# Substitutions in a nanobody against barstar

Target, bacterial barstar: MTNGSVPFKQVAIDASEIRDWPSFHAVFAKAFGFPDFYGRNMDAWIDSMTDLDDPSAGMSKVHSPPDGIVLVKVLNAKAFSKRCPEQYRALNDCSAFVNWRRLEQGSAPVLALSYHE

Starting nanobody, numbered sequentially along the chain: QVQLVESGGGLVQAGGSLRLSCTASGRTSDIVIIAWFRQAPGKERDRVSAITLGVGTTWYHDSVKGRFTISRDNAKNTVYLQMNSLKPEDTAVYYCAAYAYSPSVGGLLTPYWGQGTQVTVSS

In silico complex, binder last:
């Protein structure tokens, strides 16, 4: 299995702006352009990210390119992981779960994380 | 690297209950999801349920919703599948799978598999 180049769209998340659950959801909703009805919980986050390859779903203004992924660049990740261990773990777990659920339905992964200190 | 041991299988009458356990050992720190699969004779391995080990988000196949409950005990590196209202069609070998995080592909690699535990539901 090559770790080959797939097309990708980058989104930067400045995790220094995350200090609790409300700020976690506010930062992601702004960066991804989640709609006003976004439920601001991790189930809603998973649903929004699962549809990143479907512009017609209306769940995000950011979309993966055809046959590609969205690469989430998490800035200030070391401090974030210490300050907000619950949110940090949720980001890891739920990103993996988005891809796991897609593979269950016969779809390709849609999301990747890149942590930057 | 990671070893998984399933337990709790057996023979039970329809309508009965069993609780399966999946205990992970080895390099478990990167495991983010544990899932249950089942394989009936002559059929492909099917997904049953999954749980994220951090947040505890759960998933259930429609055929088991309301009857099966997945849970975790991170201190014991163990995931449980409580199976209630069992039916003959639940008869299968049940496997757990553990998925490690990979930053280059959005958090998943090829799973580690257990050896399986037989569940037989008699009518």

All structures and binding outcomes described here were computed predictions rather than measurements.

## 1. T57L/P103V

Versus the running best, here the starting nanobody, the T57L/P103V variant was predicted to bind about equally well. In CDR2, leucine lay against target F97 as threonine had. In CDR3, P103 had only grazed target A112 and L113, and valine found no lasting contact. Neither substitution was kept.

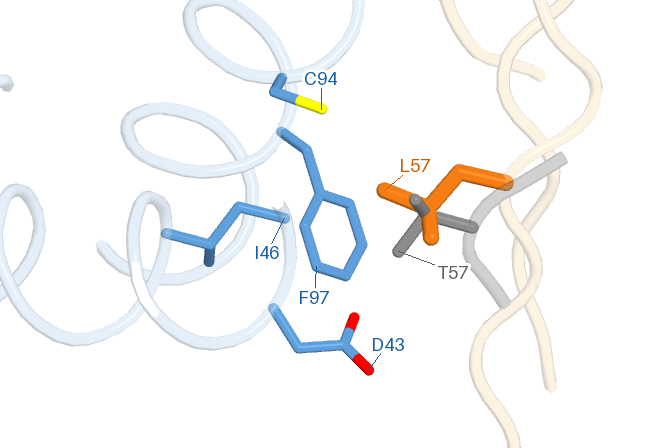
T57L near target I46, C94 and F97, with the old side chain gray, the new one orange and target residues blue. Only one of the repeated predictions is pictured each time, with dashes for its possible hydrogen bonds; a bond that most other predictions lack is treated as absent in the text.

## 2. V32F/G54H

Predicted binding after V32F/G54H was far weaker. Binder V32 in CDR1 had brushed target D93 and A96, while the backbone of CDR2 G54 had hydrogen-bonded to target D93. The variant could not be placed reliably. Either new ring may have crowded this part of the target's helix.

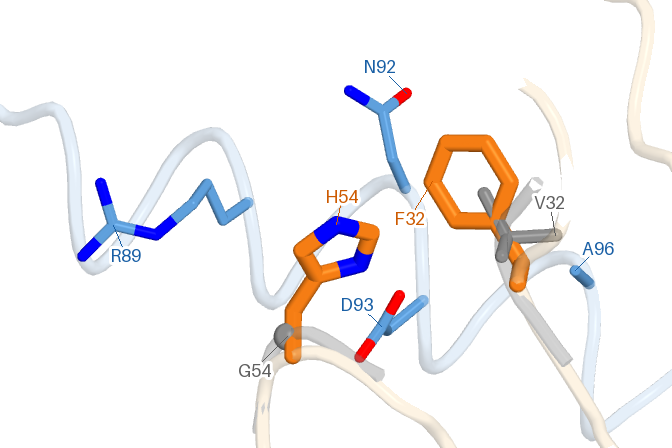
G54H and V32F with target R89, N92, D93 and A96.

## 3. L53N/Y101V

The binder was altered by L53N/Y101V, and its modelled grip loosened greatly. L53 in CDR2 had lightly touched target R89 and D93, and Y101 in CDR3 had rested on target L113. Both substitutions removed nonpolar surface, but with no dependable pose the cause stayed unresolved.

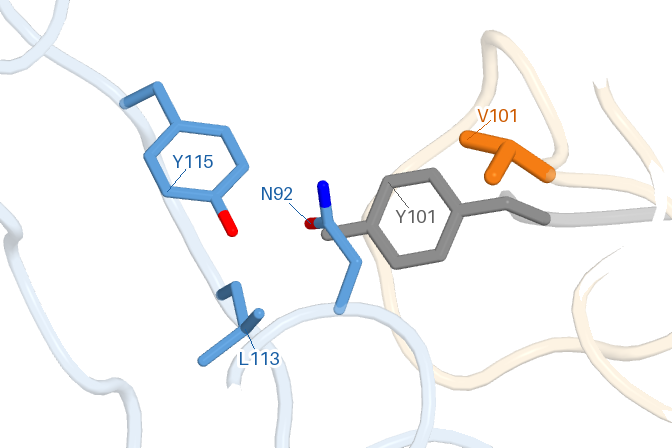
Y101V with target N92, L113 and Y115.

## 4. G107R/L108I

G107R/L108I appeared detrimental to predicted binding. In CDR3, L108 had packed against target A96 and W100, whereas isoleucine held no steady contact. Arginine merely traded the glycine's faint contact with target N99 for faint ones with N92 and L113. The lost hydrophobic packing was a plausible cause, though either substitution could have displaced the loop.

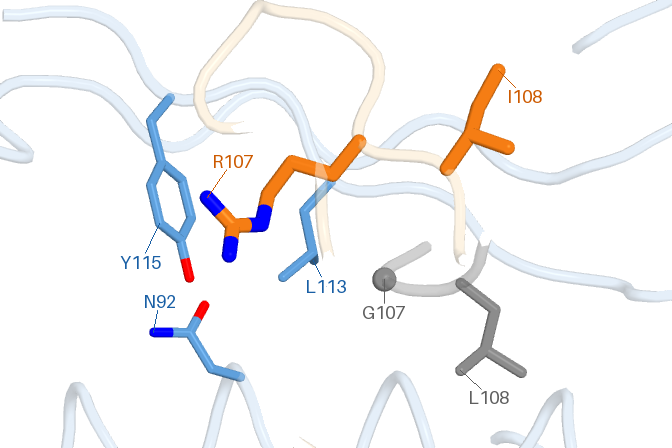
G107R and L108I near target N92, L113 and Y115, with the old binder laid onto the new pose.

## 5. A50F/G54Y

Versus the running best, the A50F/G54Y variant was predicted to be a much weaker binder. Both original CDR2 residues were small, with A50 against target W100 and the G54 backbone bonded to target D93. No reliable pose emerged, perhaps because one or both sites lacked room for a ring.

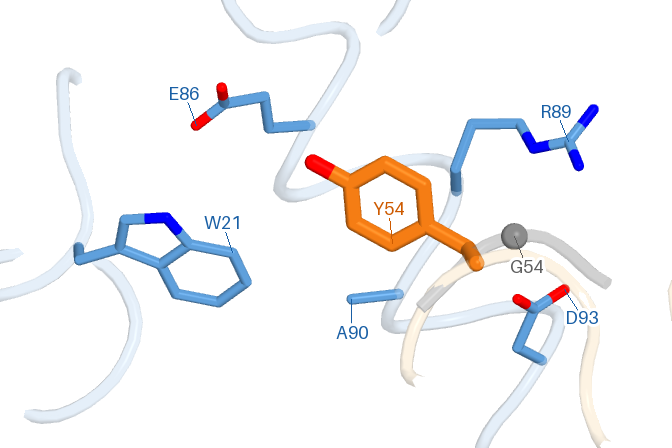
G54Y with target W21, E86, R89, A90 and D93.

## 6. I33W

Computed binding after I33W was far weaker. This CDR1 isoleucine had fitted against target A96, F97 and W100, and replacing it alone left no convincing pose. Tryptophan is also hydrophobic, so its size or shape was the likely problem.

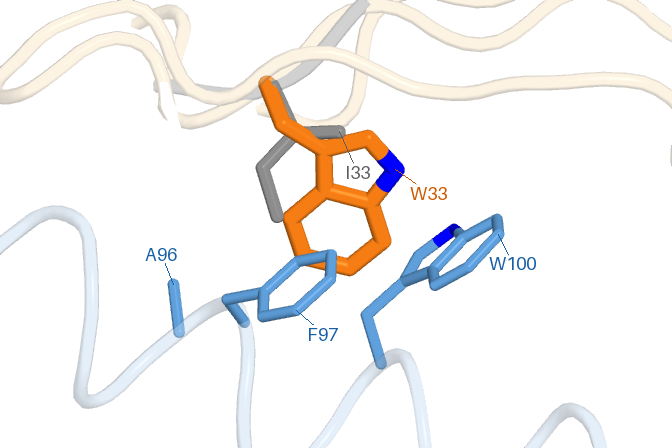
I33W near target A96, F97 and W100, with the variant laid onto the earlier design's pose.

## 7. Y99K/G106D

The binder received Y99K/G106D, which sharply loosened its predicted hold. In CDR3, Y99 had both packed against and hydrogen-bonded to target W100, while G106 had skimmed target N99, L111 and A112. The variant had no trustworthy pose. Placing charges beside these largely nonpolar residues may have been costly.

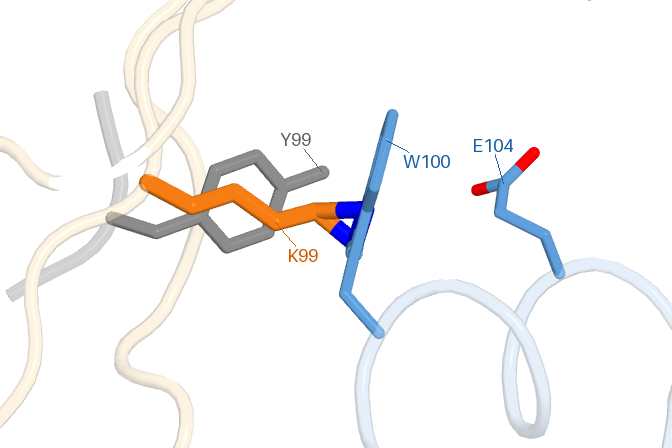
Y99K with target W100 and E104.

## 8. Y99L/S104Q

Y99L/S104Q appeared highly detrimental to modelled binding, and the complex could not be placed with confidence. Binder S104 in CDR3 had made no stable contact, so suspicion fell on Y99L. Leucine offers target W100 neither an aromatic ring nor a hydroxyl. The starting nanobody remained the running best.

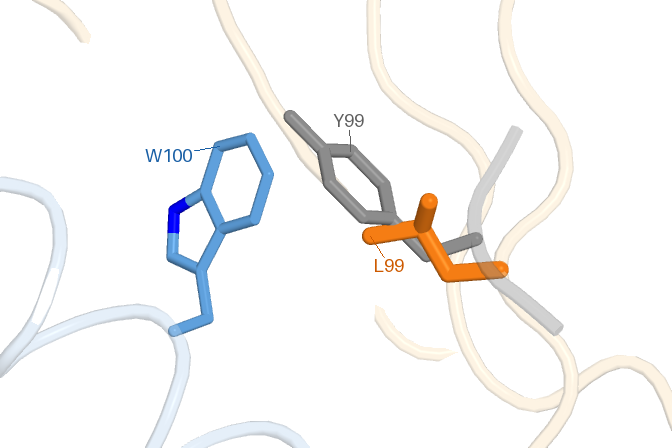
Y99L with target W100.

## 9. Y101K/V105Y

Versus the running best, the Y101K/V105Y variant was predicted to be the stronger binder. In CDR3, K101 gave up the tyrosine's contact with target L113. Y105 reached target strand residues L71, A112 and S114, where valine had made no steady contact. The pose shifted, adding a hydrogen bond from binder T52 to target D93 and packing of binder V55 against target R89 and D93.

The new ring may have anchored the loop on the strands, although the substitutions were not tested separately. Both were carried forward.

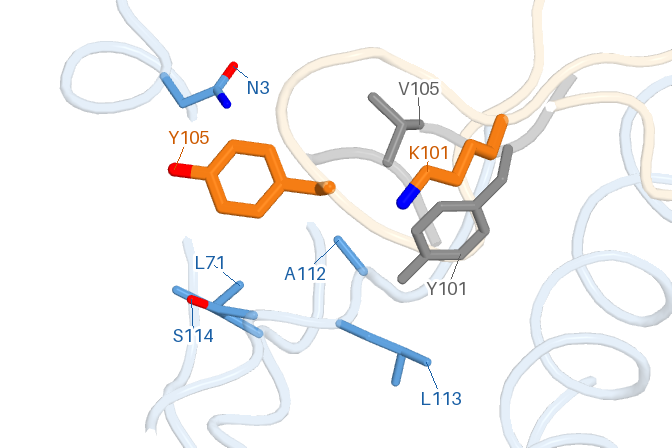
V105Y and Y101K near target L71, A112, L113 and S114, with the old binder laid onto the new pose.

## 10. Y105G/G107L

Binding after Y105G/G107L was computed to be far weaker. Glycine lost the strand contacts of binder Y105. Leucine met target S95, A96, L111 and A112, but without the backbone hydrogen bond from binder G107 to target N99. The pose moved, separating binder V32 from target A96 and binder L108 from target P109, and breaking the backbone bond between binder G106 and target L113. The new packing apparently could not offset these losses.

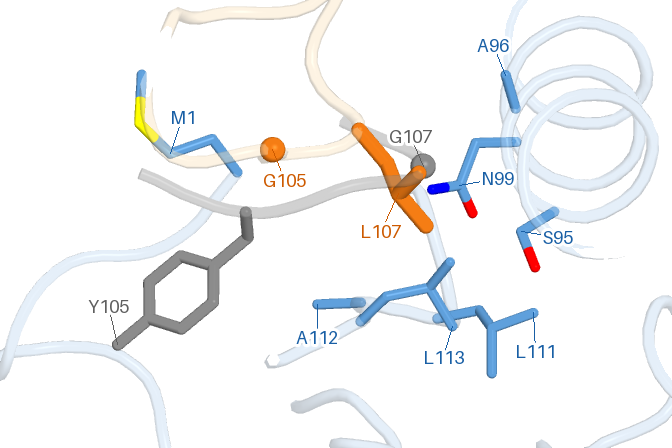
G107L and Y105G with target S95, A96, N99, L111, A112 and L113.

## 11. T57I

The binder was altered by T57I, and its predicted grip tightened. Isoleucine kept the CDR2 contact with target F97, and binder V32 gained packing against target D93. Isoleucine retains threonine's β-branching while replacing the hydroxyl with hydrocarbon, which probably suited the aromatic ring. Shape may also have mattered, since leucine brought no gain in design 1, albeit alongside P103V in an earlier background. T57I was kept.

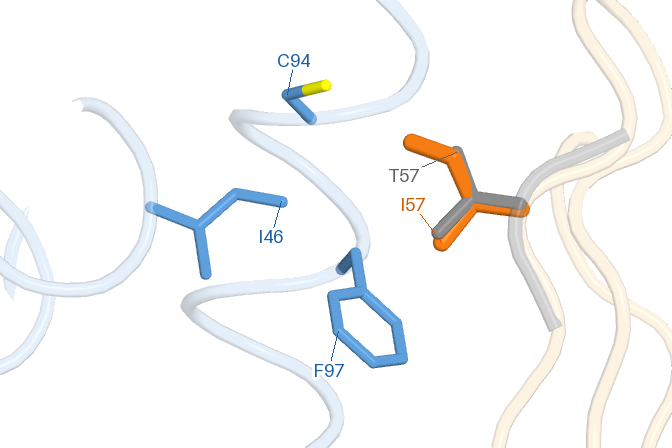
T57I with target I46, C94 and F97.

## 12. G56R/Y105A

G56R/Y105A appeared very damaging to computed binding. Binder Y105 had been packing against target L71, A112 and S114 and hydrogen-bonding to target N3, whereas alanine only grazed target L113. In CDR2, arginine lost the glycine's faint contact with target D93. Binder V32 packing and the T52 hydrogen bond to that aspartate also went, as did binder L108 packing on target A112. This supported a role for the tyrosine without isolating it.

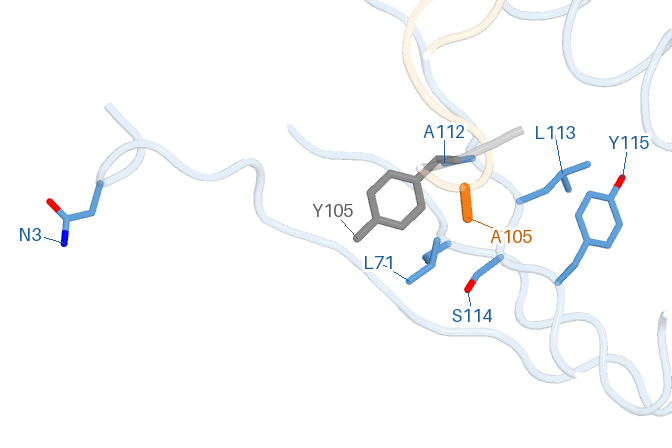
Y105A with target N3, L71, A112, L113 and S114.

## 13. A35P/L109K

Versus the running best, the A35P/L109K variant was expected to bind far more weakly. Proline in CDR1 still met target W100. In CDR3, however, L109 had been covering target A96 and W100, and lysine made no lasting contact. Among other rearrangements, binder W59 left target W100 and binder I57 reached target C94. A charge probably suited this nonpolar patch poorly, though proline may also have strained the backbone.

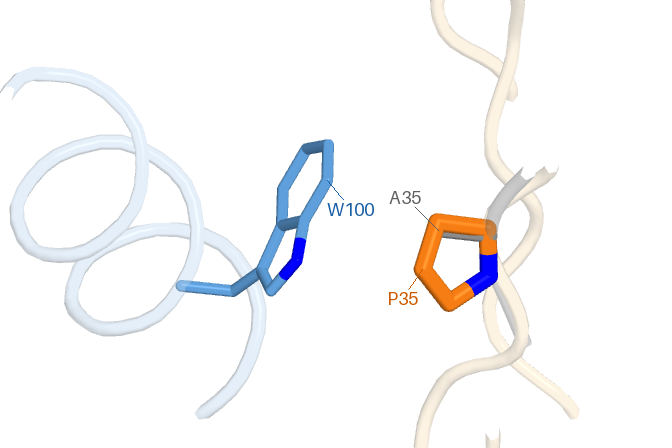
A35P with target W100.

## 14. K101T/S104R

Predicted binding after K101T/S104R was stronger. Neither lysine nor threonine at CDR3 position 101 held a target contact, and R104 only brushed target L113, as serine had. The contacts did not explain the gain. Both substitutions entered the running best.

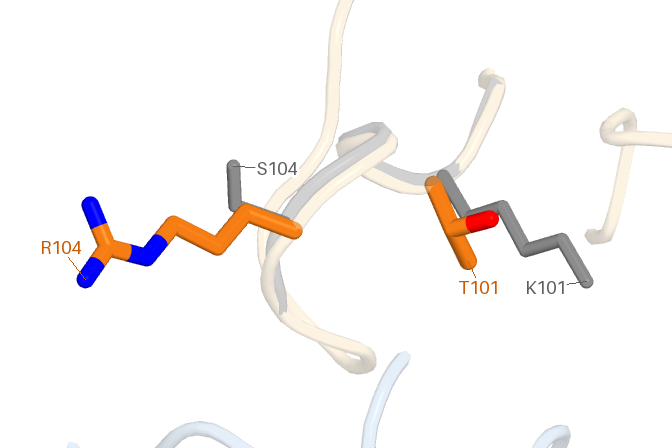
S104R and K101T, with no target residue close enough to be drawn.

## 15. P103D/G106L

The binder received P103D/G106L, leaving its modelled grip about as it was. CDR3 position 103 remained unengaged. L106 preserved the backbone hydrogen bond with target L113 and added packing on target N92 and L113. Binder Y99 gained target L103, but binder L109 lost target A96, so gains and losses may have cancelled. The pair was not kept.

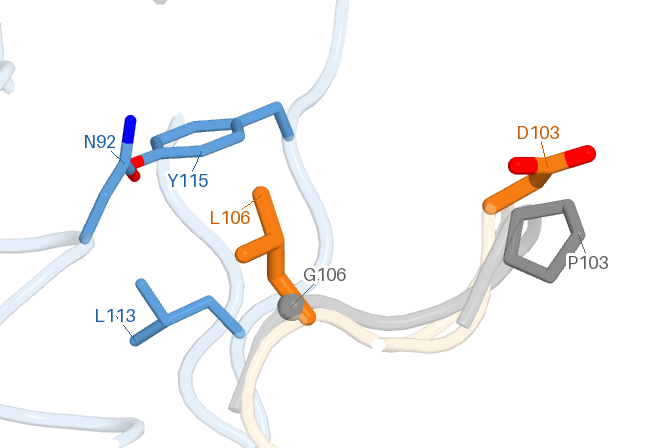
G106L and P103D with target N92, L113 and Y115.

## 16. W59L/Y99F

W59L/Y99F appeared unfavorable for predicted binding. W59 in CDR2 had spanned target F97, W100 and E104, whereas leucine reached only target F97 and R101. Binder F99 packed on target W100 as the tyrosine had. Loss of the broad indole surface was therefore the likelier explanation, though it was not tested alone.

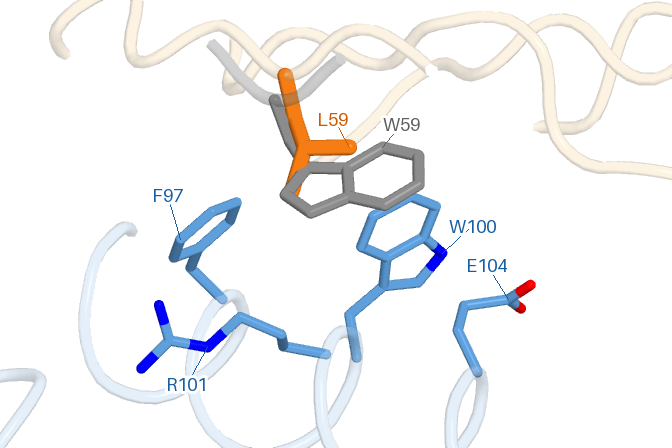
W59L with target F97, W100, R101 and E104.

## 17. T52I/G106D

Versus the running best, the T52I/G106D variant was modelled as a far weaker binder. T52 in CDR2 had hydrogen-bonded to target D93 and packed against D93 and F97. In a different pose, isoleucine lay on target P109 and A112. Binder D106 lost the backbone pairing with target L113, instead forming a salt bridge with target K9 and a hydrogen bond to the target Q10 backbone. Either the missing hydroxyl or the new charge could have upset the original arrangement.

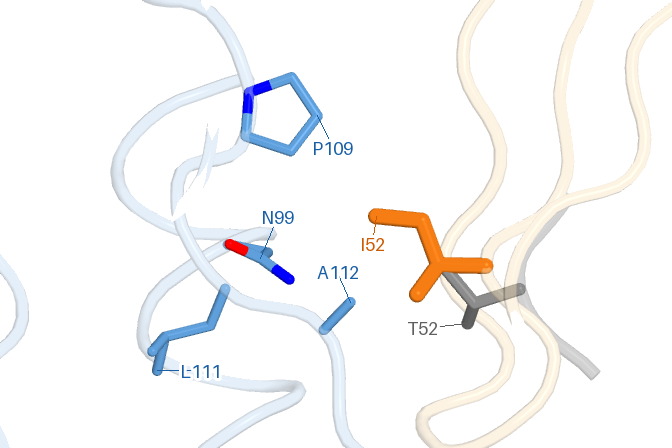
T52I near target N99, P109, L111 and A112, with the old binder laid onto the new pose.

## 18. T52A/G107H

Binding after T52A/G107H was predicted to be much weaker. Alanine lost the hydrogen bond to target D93 and scarcely reached target F97. Histidine packed against target N99 and A112 but lacked the glycine's backbone bond to N99. The pose shifted, pulling binder I57 off target F97 and binder Y105 off target L71 and S114. Disruption in both loops probably contributed.

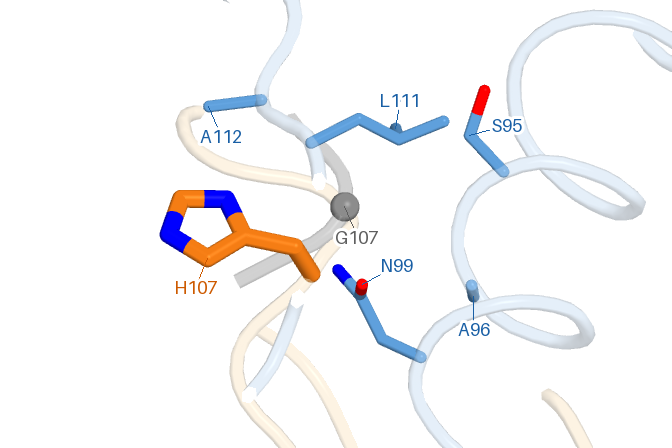
G107H with target S95, A96, N99, L111 and A112.

## Final design and lessons

The overall best was design 14: QVQLVESGGGLVQAGGSLRLSCTASGRTSDIVIIAWFRQAPGKERDRVSAITLGVGITWYHDSVKGRFTISRDNAKNTVYLQMNSLKPEDTAVYYCAAYATSPRYGGLLTPYWGQGTQVTVSS

It differed from the start by T57I/Y101T/S104R/V105Y and was predicted to bind far better, with a confidently modelled interface.

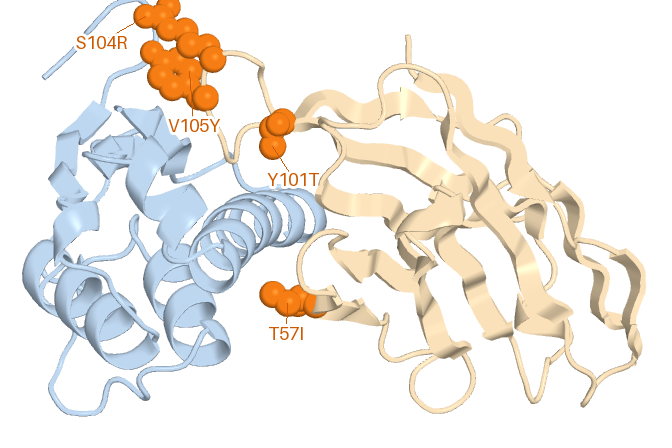
The final complex, with the target pale blue, the binder pale orange and side chains that differ from the start as orange spheres.

The predictions favored a nonpolar cover over target A96, F97 and W100. On the binder, this meant small residues at 35 and 50, aliphatic ones at 33, 57 and 109, and aromatics at 59 and 99. Target D93 was met by hydrogen bonds from binder T52 and the backbone of G54 and V55. In CDR3, the favored arrangement put tyrosine 105 against target L71, A112 and S114, and leucine 108 against target P109 and A112. Backbone bonds joined binder 106 to target L113 and binder G107 to target N99.

The predictions disfavored tryptophan at binder position 33. On the less certain evidence of paired substitutions, they also argued against bulk at 50, 54 or 107, charge at 99, 106 or 109, and removal of T52, W59 or Y105. Added contacts did not improve predicted binding when they came at the expense of these anchors.